The target is the toxin Doc from the PVC group of bacteria.

Target sequence: MKEPRWITPAVIHAMHEELLARFGGLSGVRDEGMLASALGSPKKSFAYKGSSLYEQAADYAVGIVKNHPFVDGNKRTGFMAAYVFLLANGKNFSTTEEAVVLQTLSLAAGEISGAEYALWLEDSCE

Starting minibinder sequence: SAREEFLKDMDRIKKYVAGHNPDGKINDMDVVILKGLLEVFYGGYDPETVKKAMDSISEVKGMTPDEALKKLEEILDKYFN

Co-folded model of the target and the binder:
């Protein structure tokens, strides 16, 4: 199984800072340990479970959306981490902005699981 | 190469923008994606150079996908050869 290109701390910070610049919100990392855990979780899932790219993308989203490592922008940053991960690993992600909002809010609220979010990501890739 | 990989992902974004953005133009979220991708493929380059390229990528907001692609090629050539 080929190891994917992982999202680095530099990538996540670049996206988070840009999201705040464009959409507002307070800067800062609330919990450095949670951020490190969110970035490490997909790697552990790959190594120990042989998870799919879509499950790994969902792991990024879960770790950021649900655990709030940032002061603000966790939902947008969590989705963007998943999206950029899929693009950087050669997947064509395409869906509506409405679906992104609904699925990511449902994940944040616990209405869907990380596994269900992964299935939505997969169904949205062509 | 980093250039080939970045531009391939831009081509994927171009097709999405054409079909889903209301005005068919690069929006704020697209710029966030492009900056994320630049860091993915070029983050190992000189930090000052990467920063200048990042700032230049902001200029593609409001462009059509074809205009943005041409601009991105120019940015990559200017800063990363």
């Amino acid at each position: 199984m080929k190891e994917p290109r992982w999202i680095t701390p530099a990538v996540i910070h670049a996206m988070h800072e840009e999201l705040l610049a464009r959409f507002g919100g307070l800067s800062g990392v609330r919990d450095e340990g949670m951020l490190a855990s969110a970035l490490g979780s997909p790697k552990k899932s790959f190594a120990y479970k042989g998870s799919s790219l879509y499950e790994q993308a969902a792991d990024y989203a879960v770790g950021i959306v649900k655990n709030h490592p940032f002061v603000d922008g966790n939902k947008r940053t969590g989705f963007m981490a998943a999206y950029v991960f899929l693009l950087a690993n050669g997947k064509n992600f395409s869906t509506t902005e409405e679906a992104v909002v609904l699925q990511t809010l449902s994940l944040a609220a616990g209405e869907i699981s990380g596994a269900e979010y992964a299935l939505w990501l997969e169904d949205s890739c062509e | 190469s980093a250039r080939e990989e970045f531009l391939k992902d831009m081509d994927r974004i171009k097709k999405y923008v054409a079909g889903h953005n209301p005005d068919g133009k690069i929006n704020d979220m697209d710029v966030v994606i492009l900056k994320g991708l630049l860091e993915v493929f070029y983050g190992g380059y000189d930090p000052e150079t990467v920063k200048k390229a990042m700032d230049s990528i902001s200029e593609v907001k409001g462009m059509t996908p074809d205009e943005a692609l041409k601009k991105l090629e120019e940015i990559l050539d200017k800063y990363f050869n």

All structures and binding effects described here come from computed models of the complex, and none has been measured.

## Mutant 1: N27A and L37R

The binder's Asn27, in a loop, only grazes target Glu97, while Leu37 in helix 2 rests against target Leu87. Comparing N27A with L37R to the starting design, our first parent sequence, the prediction gives a large advantage to the parent.

The mutant cannot be placed reliably on the target. A charge beside hydrophobic Leu87 is a plausible cause, though the two replacements are not tested separately.

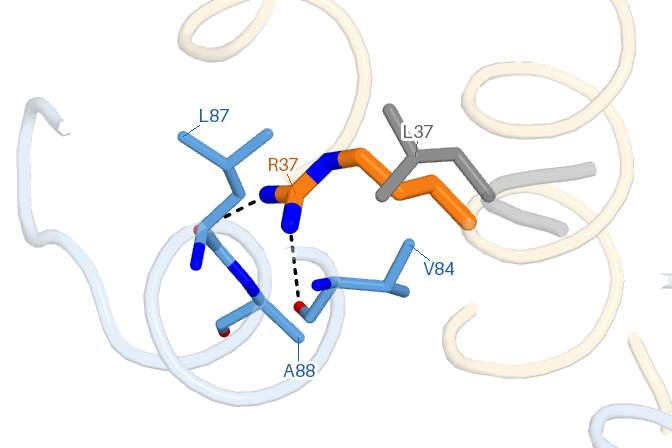
L37R beside target Val84, Leu87 and Ala88, with the old side chain in gray, the new one in orange and target residues in blue. Throughout, dashed lines are the polar contacts of just the one model drawn; the text goes by what most predictions agree on, which may be fewer bonds.

## Mutant 2: G36S

Gly36, in the binder's helix 2, makes only marginal contact with target Val11, Met15 and Val84. With G36S, predicted binding improves greatly over the parent sequence.

Ser36 sits against target Val84, although binder Val32 loses contact with target Met15. Serine probably fills a small gap left by glycine, and may also steady the helix. G36S is carried forward.

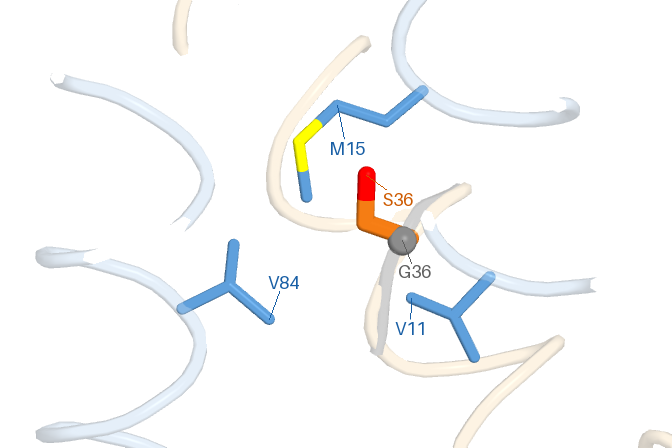
G36S among target Val11, Met15 and Val84.

## Mutant 3: R12V and F41S

Binder Arg12, in helix 1, lies against target Leu87, Gly90 and Asn92, with a hydrogen bond to Asn92. Phe41, in helix 2, touches target Arg5 and Ala88. In the model, R12V with F41S renders the binder less sticky than the parent sequence.

Val12 still meets target Leu87 and Asn92 but lacks the hydrogen bond, and Ser41 hardly reaches target Arg5. The shorter side chains likely give up more than a new contact between binder Met54 and target Ala14 repays.

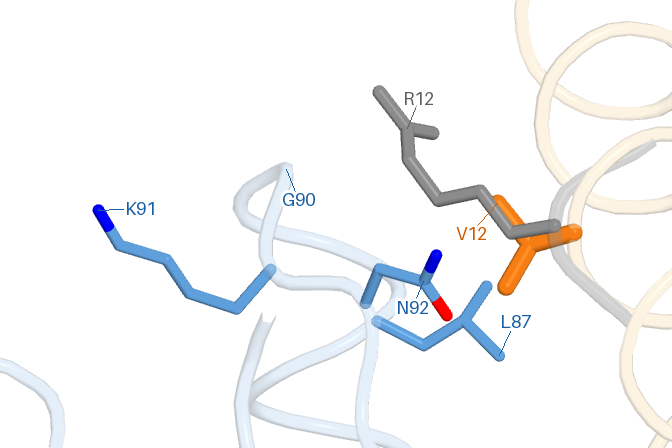
R12V near target Leu87, Gly90, Lys91 and Asn92.

## Mutant 4: D28Q

Asp28, in helix 2, touches target Arg22 and Phe23 and forms a salt bridge with the arginine. D28Q is predicted to reduce affinity sharply relative to the parent sequence.

Gln28 still touches target Arg22, but the salt bridge and Phe23 contact disappear, and binder Val31 no longer meets Arg22. This single replacement suggests that a short, negatively charged side chain matters here.

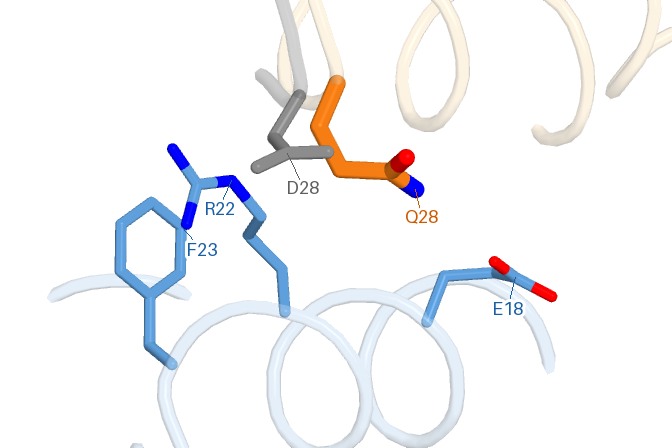
D28Q with target Glu18, Arg22 and Phe23.

## Mutant 5: D9A and K35A

Asp9, in helix 1, touches target Leu87. Lys35, in helix 2, forms a salt bridge with target Glu18 but also lies near the positive target Arg22. D9A with K35A is worth a look because it leaves predicted binding about level with the parent sequence, which is retained.

Ala9 has no steady contact, while Ala35 still touches target Glu18. Nearby contacts shift, with binder Ser36 reaching target Met15 and binder Leu37 reaching target Ala88. Removing the lysine takes away both an attraction and a repulsion, which may roughly cancel.

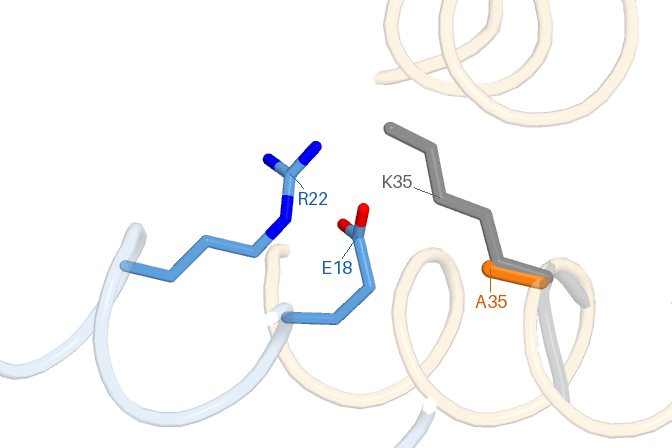
K35A beside target Glu18 and Arg22.

## Mutant 6: L37F and F41A

In helix 2, Leu37 touches target Leu87, and Phe41 touches target Arg5 and Ala88. Between L37F with F41A and the parent sequence, the predicted advantage goes to the parent.

Phe37 spreads across target Val84, Leu87 and Ala88, but Ala41 has no steady partner, and binder Asp9 and Arg12 lose their packing against Leu87. Extra bulk at 37 apparently cannot substitute for the ring at 41, and may itself displace neighbors.

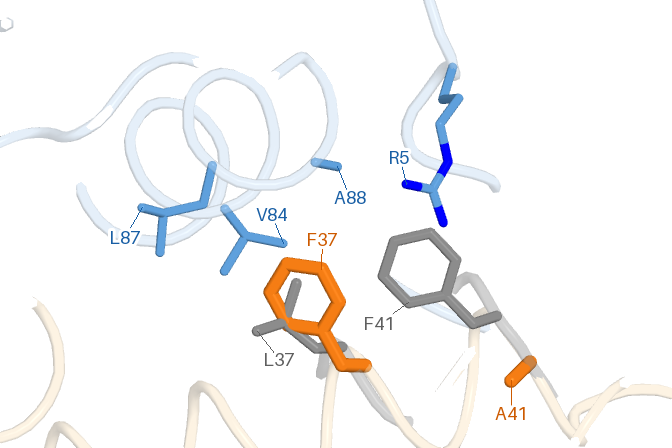
L37F and F41A with target Arg5, Val84, Leu87 and Ala88.

## Mutant 7: E39I and S58A

Glu39, in helix 2, lies against target Ala10 and Val11, and Ser58, in helix 3, hydrogen-bonds to target Arg22. With E39I and S58A, computed binding deteriorates relative to the parent sequence.

Ile39 keeps the same partners, whereas Ala58 only brushes Arg22. The lost hydrogen bond may explain the decline, but a cost from placing branched isoleucine in the helix cannot be excluded.

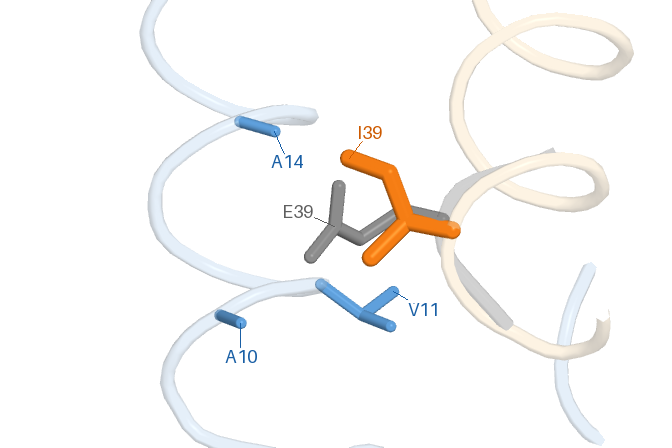
E39I near target Ala10, Val11 and Ala14.

## Mutant 8: L37R and F41Y

Binder Leu37 and Phe41 together cover target Leu87, Ala88 and Arg5. L37R with F41Y is expected to render the binder far less sticky than the parent sequence.

No dependable arrangement of the complex emerges. Both mutants containing Arg37 behave this way, which points to a poor match between its charge and this nonpolar patch, without clearing Tyr41.

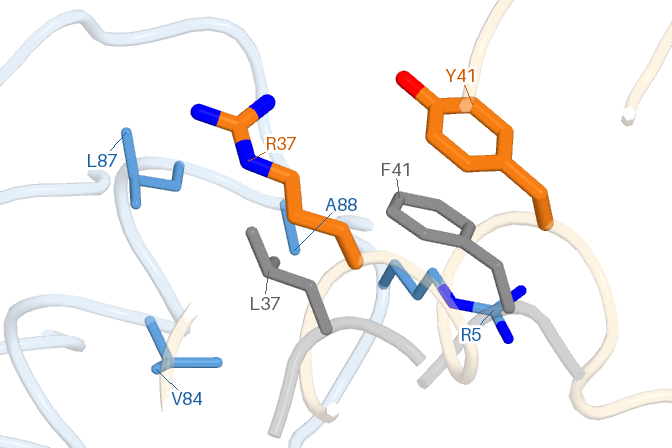
L37R and F41Y with target Arg5, Val84, Leu87 and Ala88.

## Mutant 9: L37Y and S58D

Binder Leu37 meets target Leu87, and binder Ser58 hydrogen-bonds to target Arg22. L37Y with S58D is a strongly affinity-reducing change to the parent sequence in the prediction.

Tyr37 touches target Leu87 and Ala88. Asp58 gains a salt bridge to Arg22 but sits near the negative target Glu18. That repulsion, or the bulk of tyrosine, may outweigh the gain: a new charge interacts with all of its neighbors.

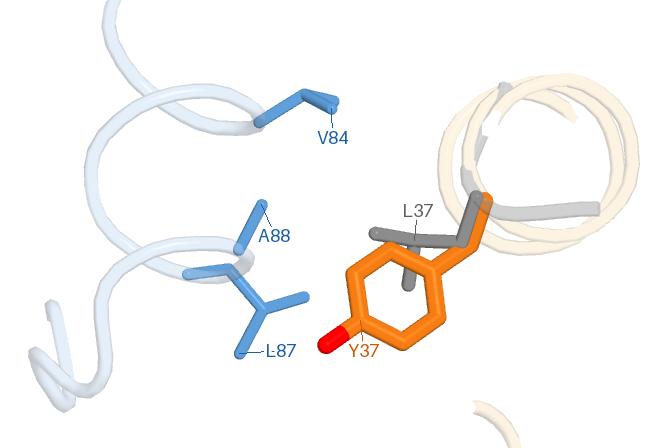
L37Y beside target Val84, Leu87 and Ala88.

## Mutant 10: M10V and R12Y

In helix 1, Met10 has no steady target contact, while Arg12 touches target Leu87 and Gly90 and hydrogen-bonds to target Asn92. M10V with R12Y deserves attention because it improves predicted binding over the parent sequence.

Tyr12 lies against target Leu87, Asn92 and Phe93 and hydrogen-bonds to the Phe93 backbone. Val10 stays off the interface. The ring's fit along this loop could explain the gain, but valine may act indirectly. Both replacements are carried forward.

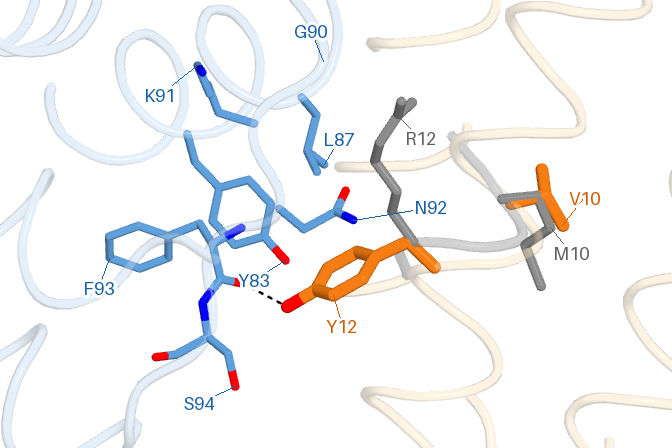
R12Y and M10V, with target residues including Leu87, Asn92 and Phe93.

## Mutant 11: L37I and V40D

Along helix 2, Leu37 touches target Leu87, and Val40 touches target Arg5 and Val11. Setting L37I with V40D against the parent sequence, the prediction favors the parent by a wide margin.

The modelled complex is too uncertain to assign contacts. Aspartate might pair with Arg5, but burying its charge beside Val11 is probably costly. The altered branching at 37 may also contribute.

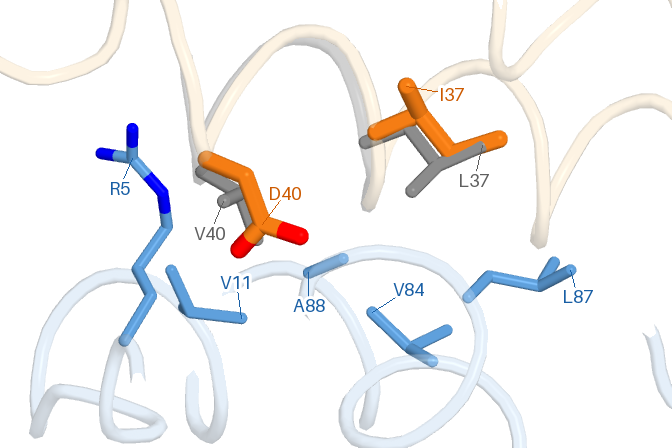
V40D and L37I laid onto the parent's pose, with target Arg5, Val11, Val84, Leu87 and Ala88.

## Mutant 12: Y12M and K61E

Binder Tyr12 engages target Leu87, Asn92 and Phe93, while Lys61, in a binder loop, sits near the like charge of target Arg22. With Y12M and K61E, predicted binding falls far below that of the parent sequence.

Met12 touches only target Gly90 and Asn92, without the backbone hydrogen bond. Glu61 forms a salt bridge with Arg22, but binder Asp28 and Ser58 lose their salt bridge and hydrogen bond to it. The new acid may compete with better-placed partners, compounding the losses at 12.

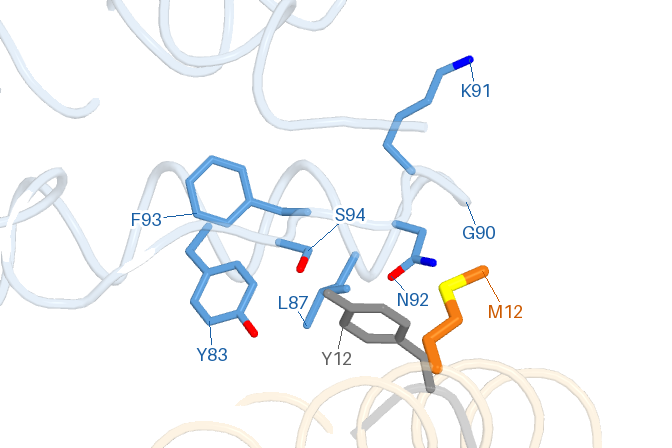
Y12M near target Leu87, Gly90, Asn92 and Phe93.

## Mutant 13: G19K

The binder's Gly19, in helix 1, makes no lasting contact with the target. G19K renders the modelled binder about as sticky as the parent sequence and is not kept.

Lys19 merely grazes target Ser94, and binder His20 settles against target Thr95. The position seems too peripheral for lysine to matter much.

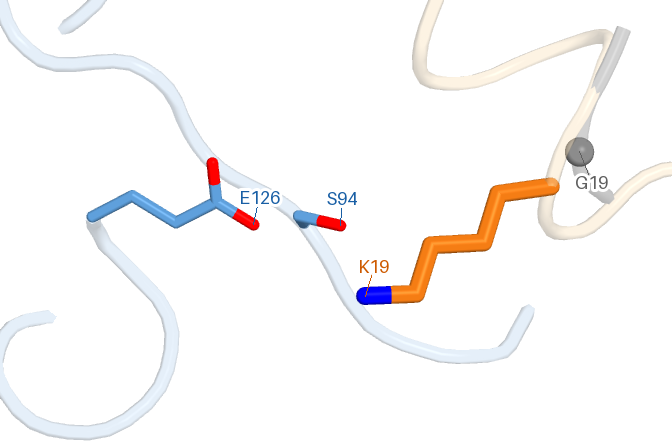
G19K with target Ser94 and Glu126.

## Mutant 14: V32Y

Val32, in helix 2, nestles among target Glu18, Leu19 and Met80. V32Y is predicted to reduce affinity severely relative to the parent sequence.

The mutant has no trustworthy bound position. Valine likely occupies a tight space, where a tyrosine ring would push the two proteins apart.

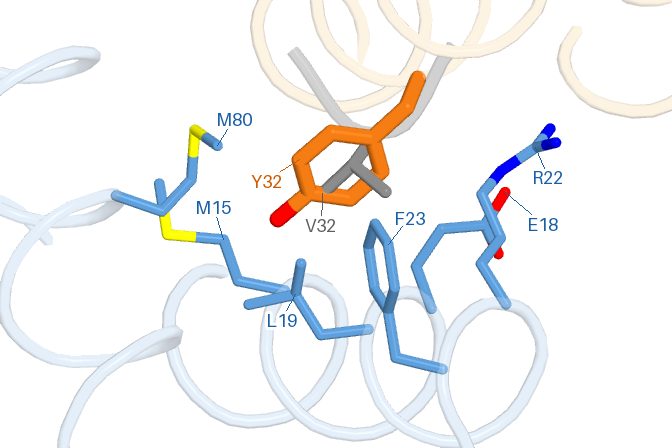
V32Y among target Met15, Glu18, Leu19, Arg22, Phe23 and Met80.

## Mutant 15: H20T and K35R

His20, in helix 1, lightly touches target Ser94 and Thr95. Binder Lys35 pairs with target Glu18, close to target Arg22. H20T with K35R is instructive because it greatly impairs predicted binding compared with the parent sequence.

Arg35 keeps the salt bridge, Thr20 has no steady contact, and binder Val40 loses target Arg5. These modest changes do not explain so large a drop.

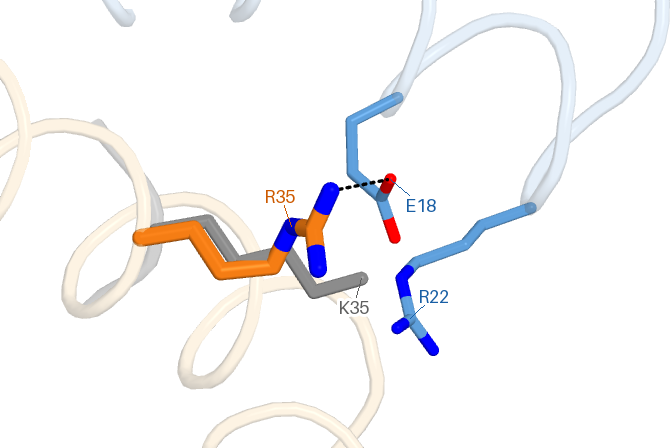
K35R beside target Glu18 and Arg22.

## Mutant 16: E5W

The binder's Glu5, in helix 1, forms a salt bridge with the target's Arg5. E5W versus the parent sequence is roughly a tie in predicted binding, so the parent stays.

Trp5 rests against that arginine. Binder Val40 loses its contact there, while binder Met29 gains one with target Leu19. Aromatic packing seems to compensate for the lost charge pair.

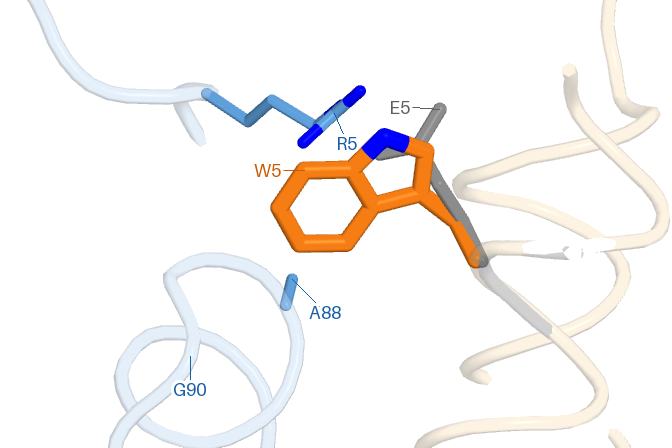
E5W near target Arg5, Ala88 and Gly90.

## Mutant 17: Y12R and I33T

Binder Tyr12 touches target Leu87, Asn92 and Phe93, and Ile33, in helix 2, touches target Met80 and Tyr83. With Y12R and I33T, computed binding improves over the parent sequence.

Arg12 again meets target Leu87, Gly90 and Asn92, and Thr33 keeps only target Tyr83. Binder Tyr16 trades a hydrogen bond to the target's Thr95 backbone for contact with Phe93, and binder His20 gains target Thr96 and Glu97. The smaller threonine may let helix 1 settle differently, though neither replacement is tested alone. Both are carried forward.

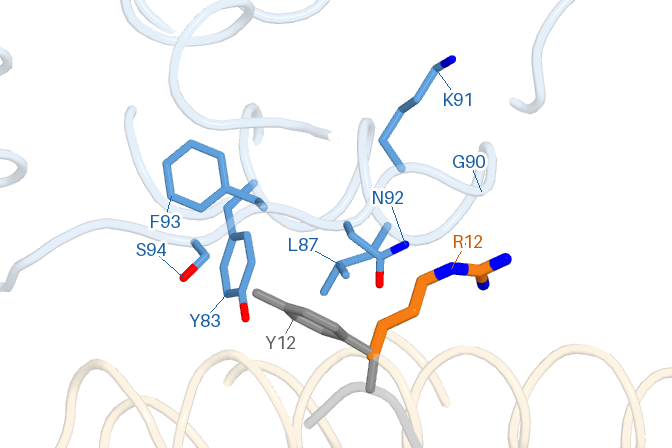
Y12R near target Tyr83, Leu87, Gly90, Asn92 and Phe93.

## Mutant 18: E39M

Binder Glu39 rests on target Ala10 and Val11. E39M is expected to make the binder neither appreciably more nor less sticky, and the parent sequence is retained.

Met39 also reaches target Ala14, but binder His20 loses target Thr96 and Glu97, and binder Tyr16 changes partners. The gains and losses may balance.

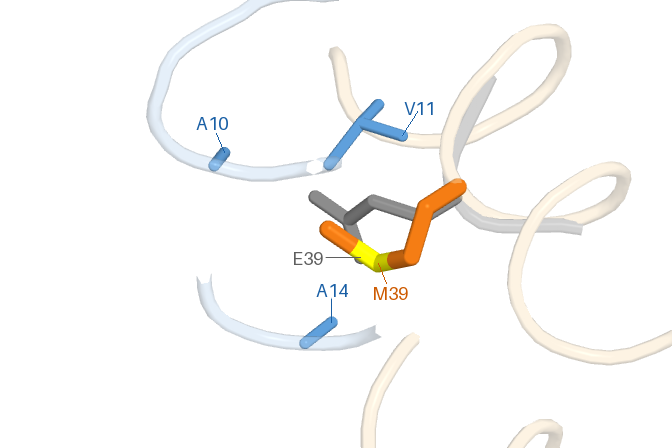
E39M with target Ala10, Val11 and Ala14.

## Mutant 19: D9L

Asp9, in helix 1, touches target Leu87. Relative to the parent sequence, D9L is predicted to reduce affinity.

Leu9 keeps that contact, but binder Arg12 and Ile13 both lose theirs with Leu87. Although leucine suits a hydrophobic partner chemically, it may crowd out its own neighbors here.

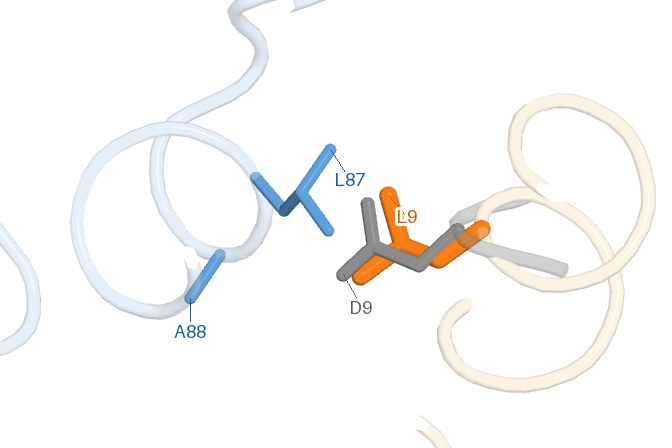
D9L beside target Leu87 and Ala88.

## What the target wants from a binder

The best design is mutant 17, which differs from the start by M10V, I33T and G36S. It has a confidently modelled interface and is predicted to bind far better than the starting design.

Final sequence: SAREEFLKDVDRIKKYVAGHNPDGKINDMDVVTLKSLLEVFYGGYDPETVKKAMDSISEVKGMTPDEALKKLEEILDKYFN

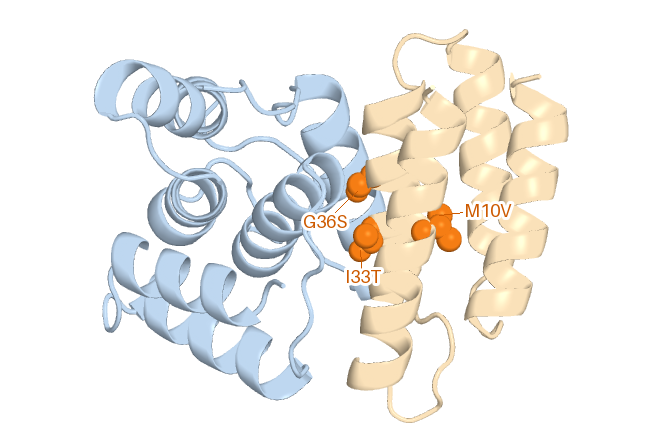
The final complex, with the target in pale blue, the binder in pale orange and side chains that differ from the start as orange spheres.

The predictions favor a helix 2 that fits closely against the target's largely nonpolar helical surface. Compact side chains suit its center: Val32 against target Leu19 and Met80, Thr33 against target Tyr83, and Ser36 against target Val84, the only gain traced to a single replacement. Farther along, hydrophobic Leu37, Val40 and Phe41 cover target Leu87, Val11, Ala88 and Arg5, though the evidence for them comes from paired replacements.

Around target Arg22, the models prefer a short acid at binder position 28, with Ser58 supplying a hydrogen bond. In helix 1, arginine or tyrosine at 12 can span target Leu87 and Asn92, while Tyr16 and His20 follow the target from Phe93 to Glu97. Binder positions 5 and 19 appear more tolerant, and 39 accepts methionine.

The predictions argue against a large ring at 32, loss of the charge at 28 and leucine at 9. More tentatively, they disfavor charges at 37 or 40, rings at 37, small residues at 41, and extra acids at 58 or 61, whose new salt bridges come with repulsion or the loss of existing interactions.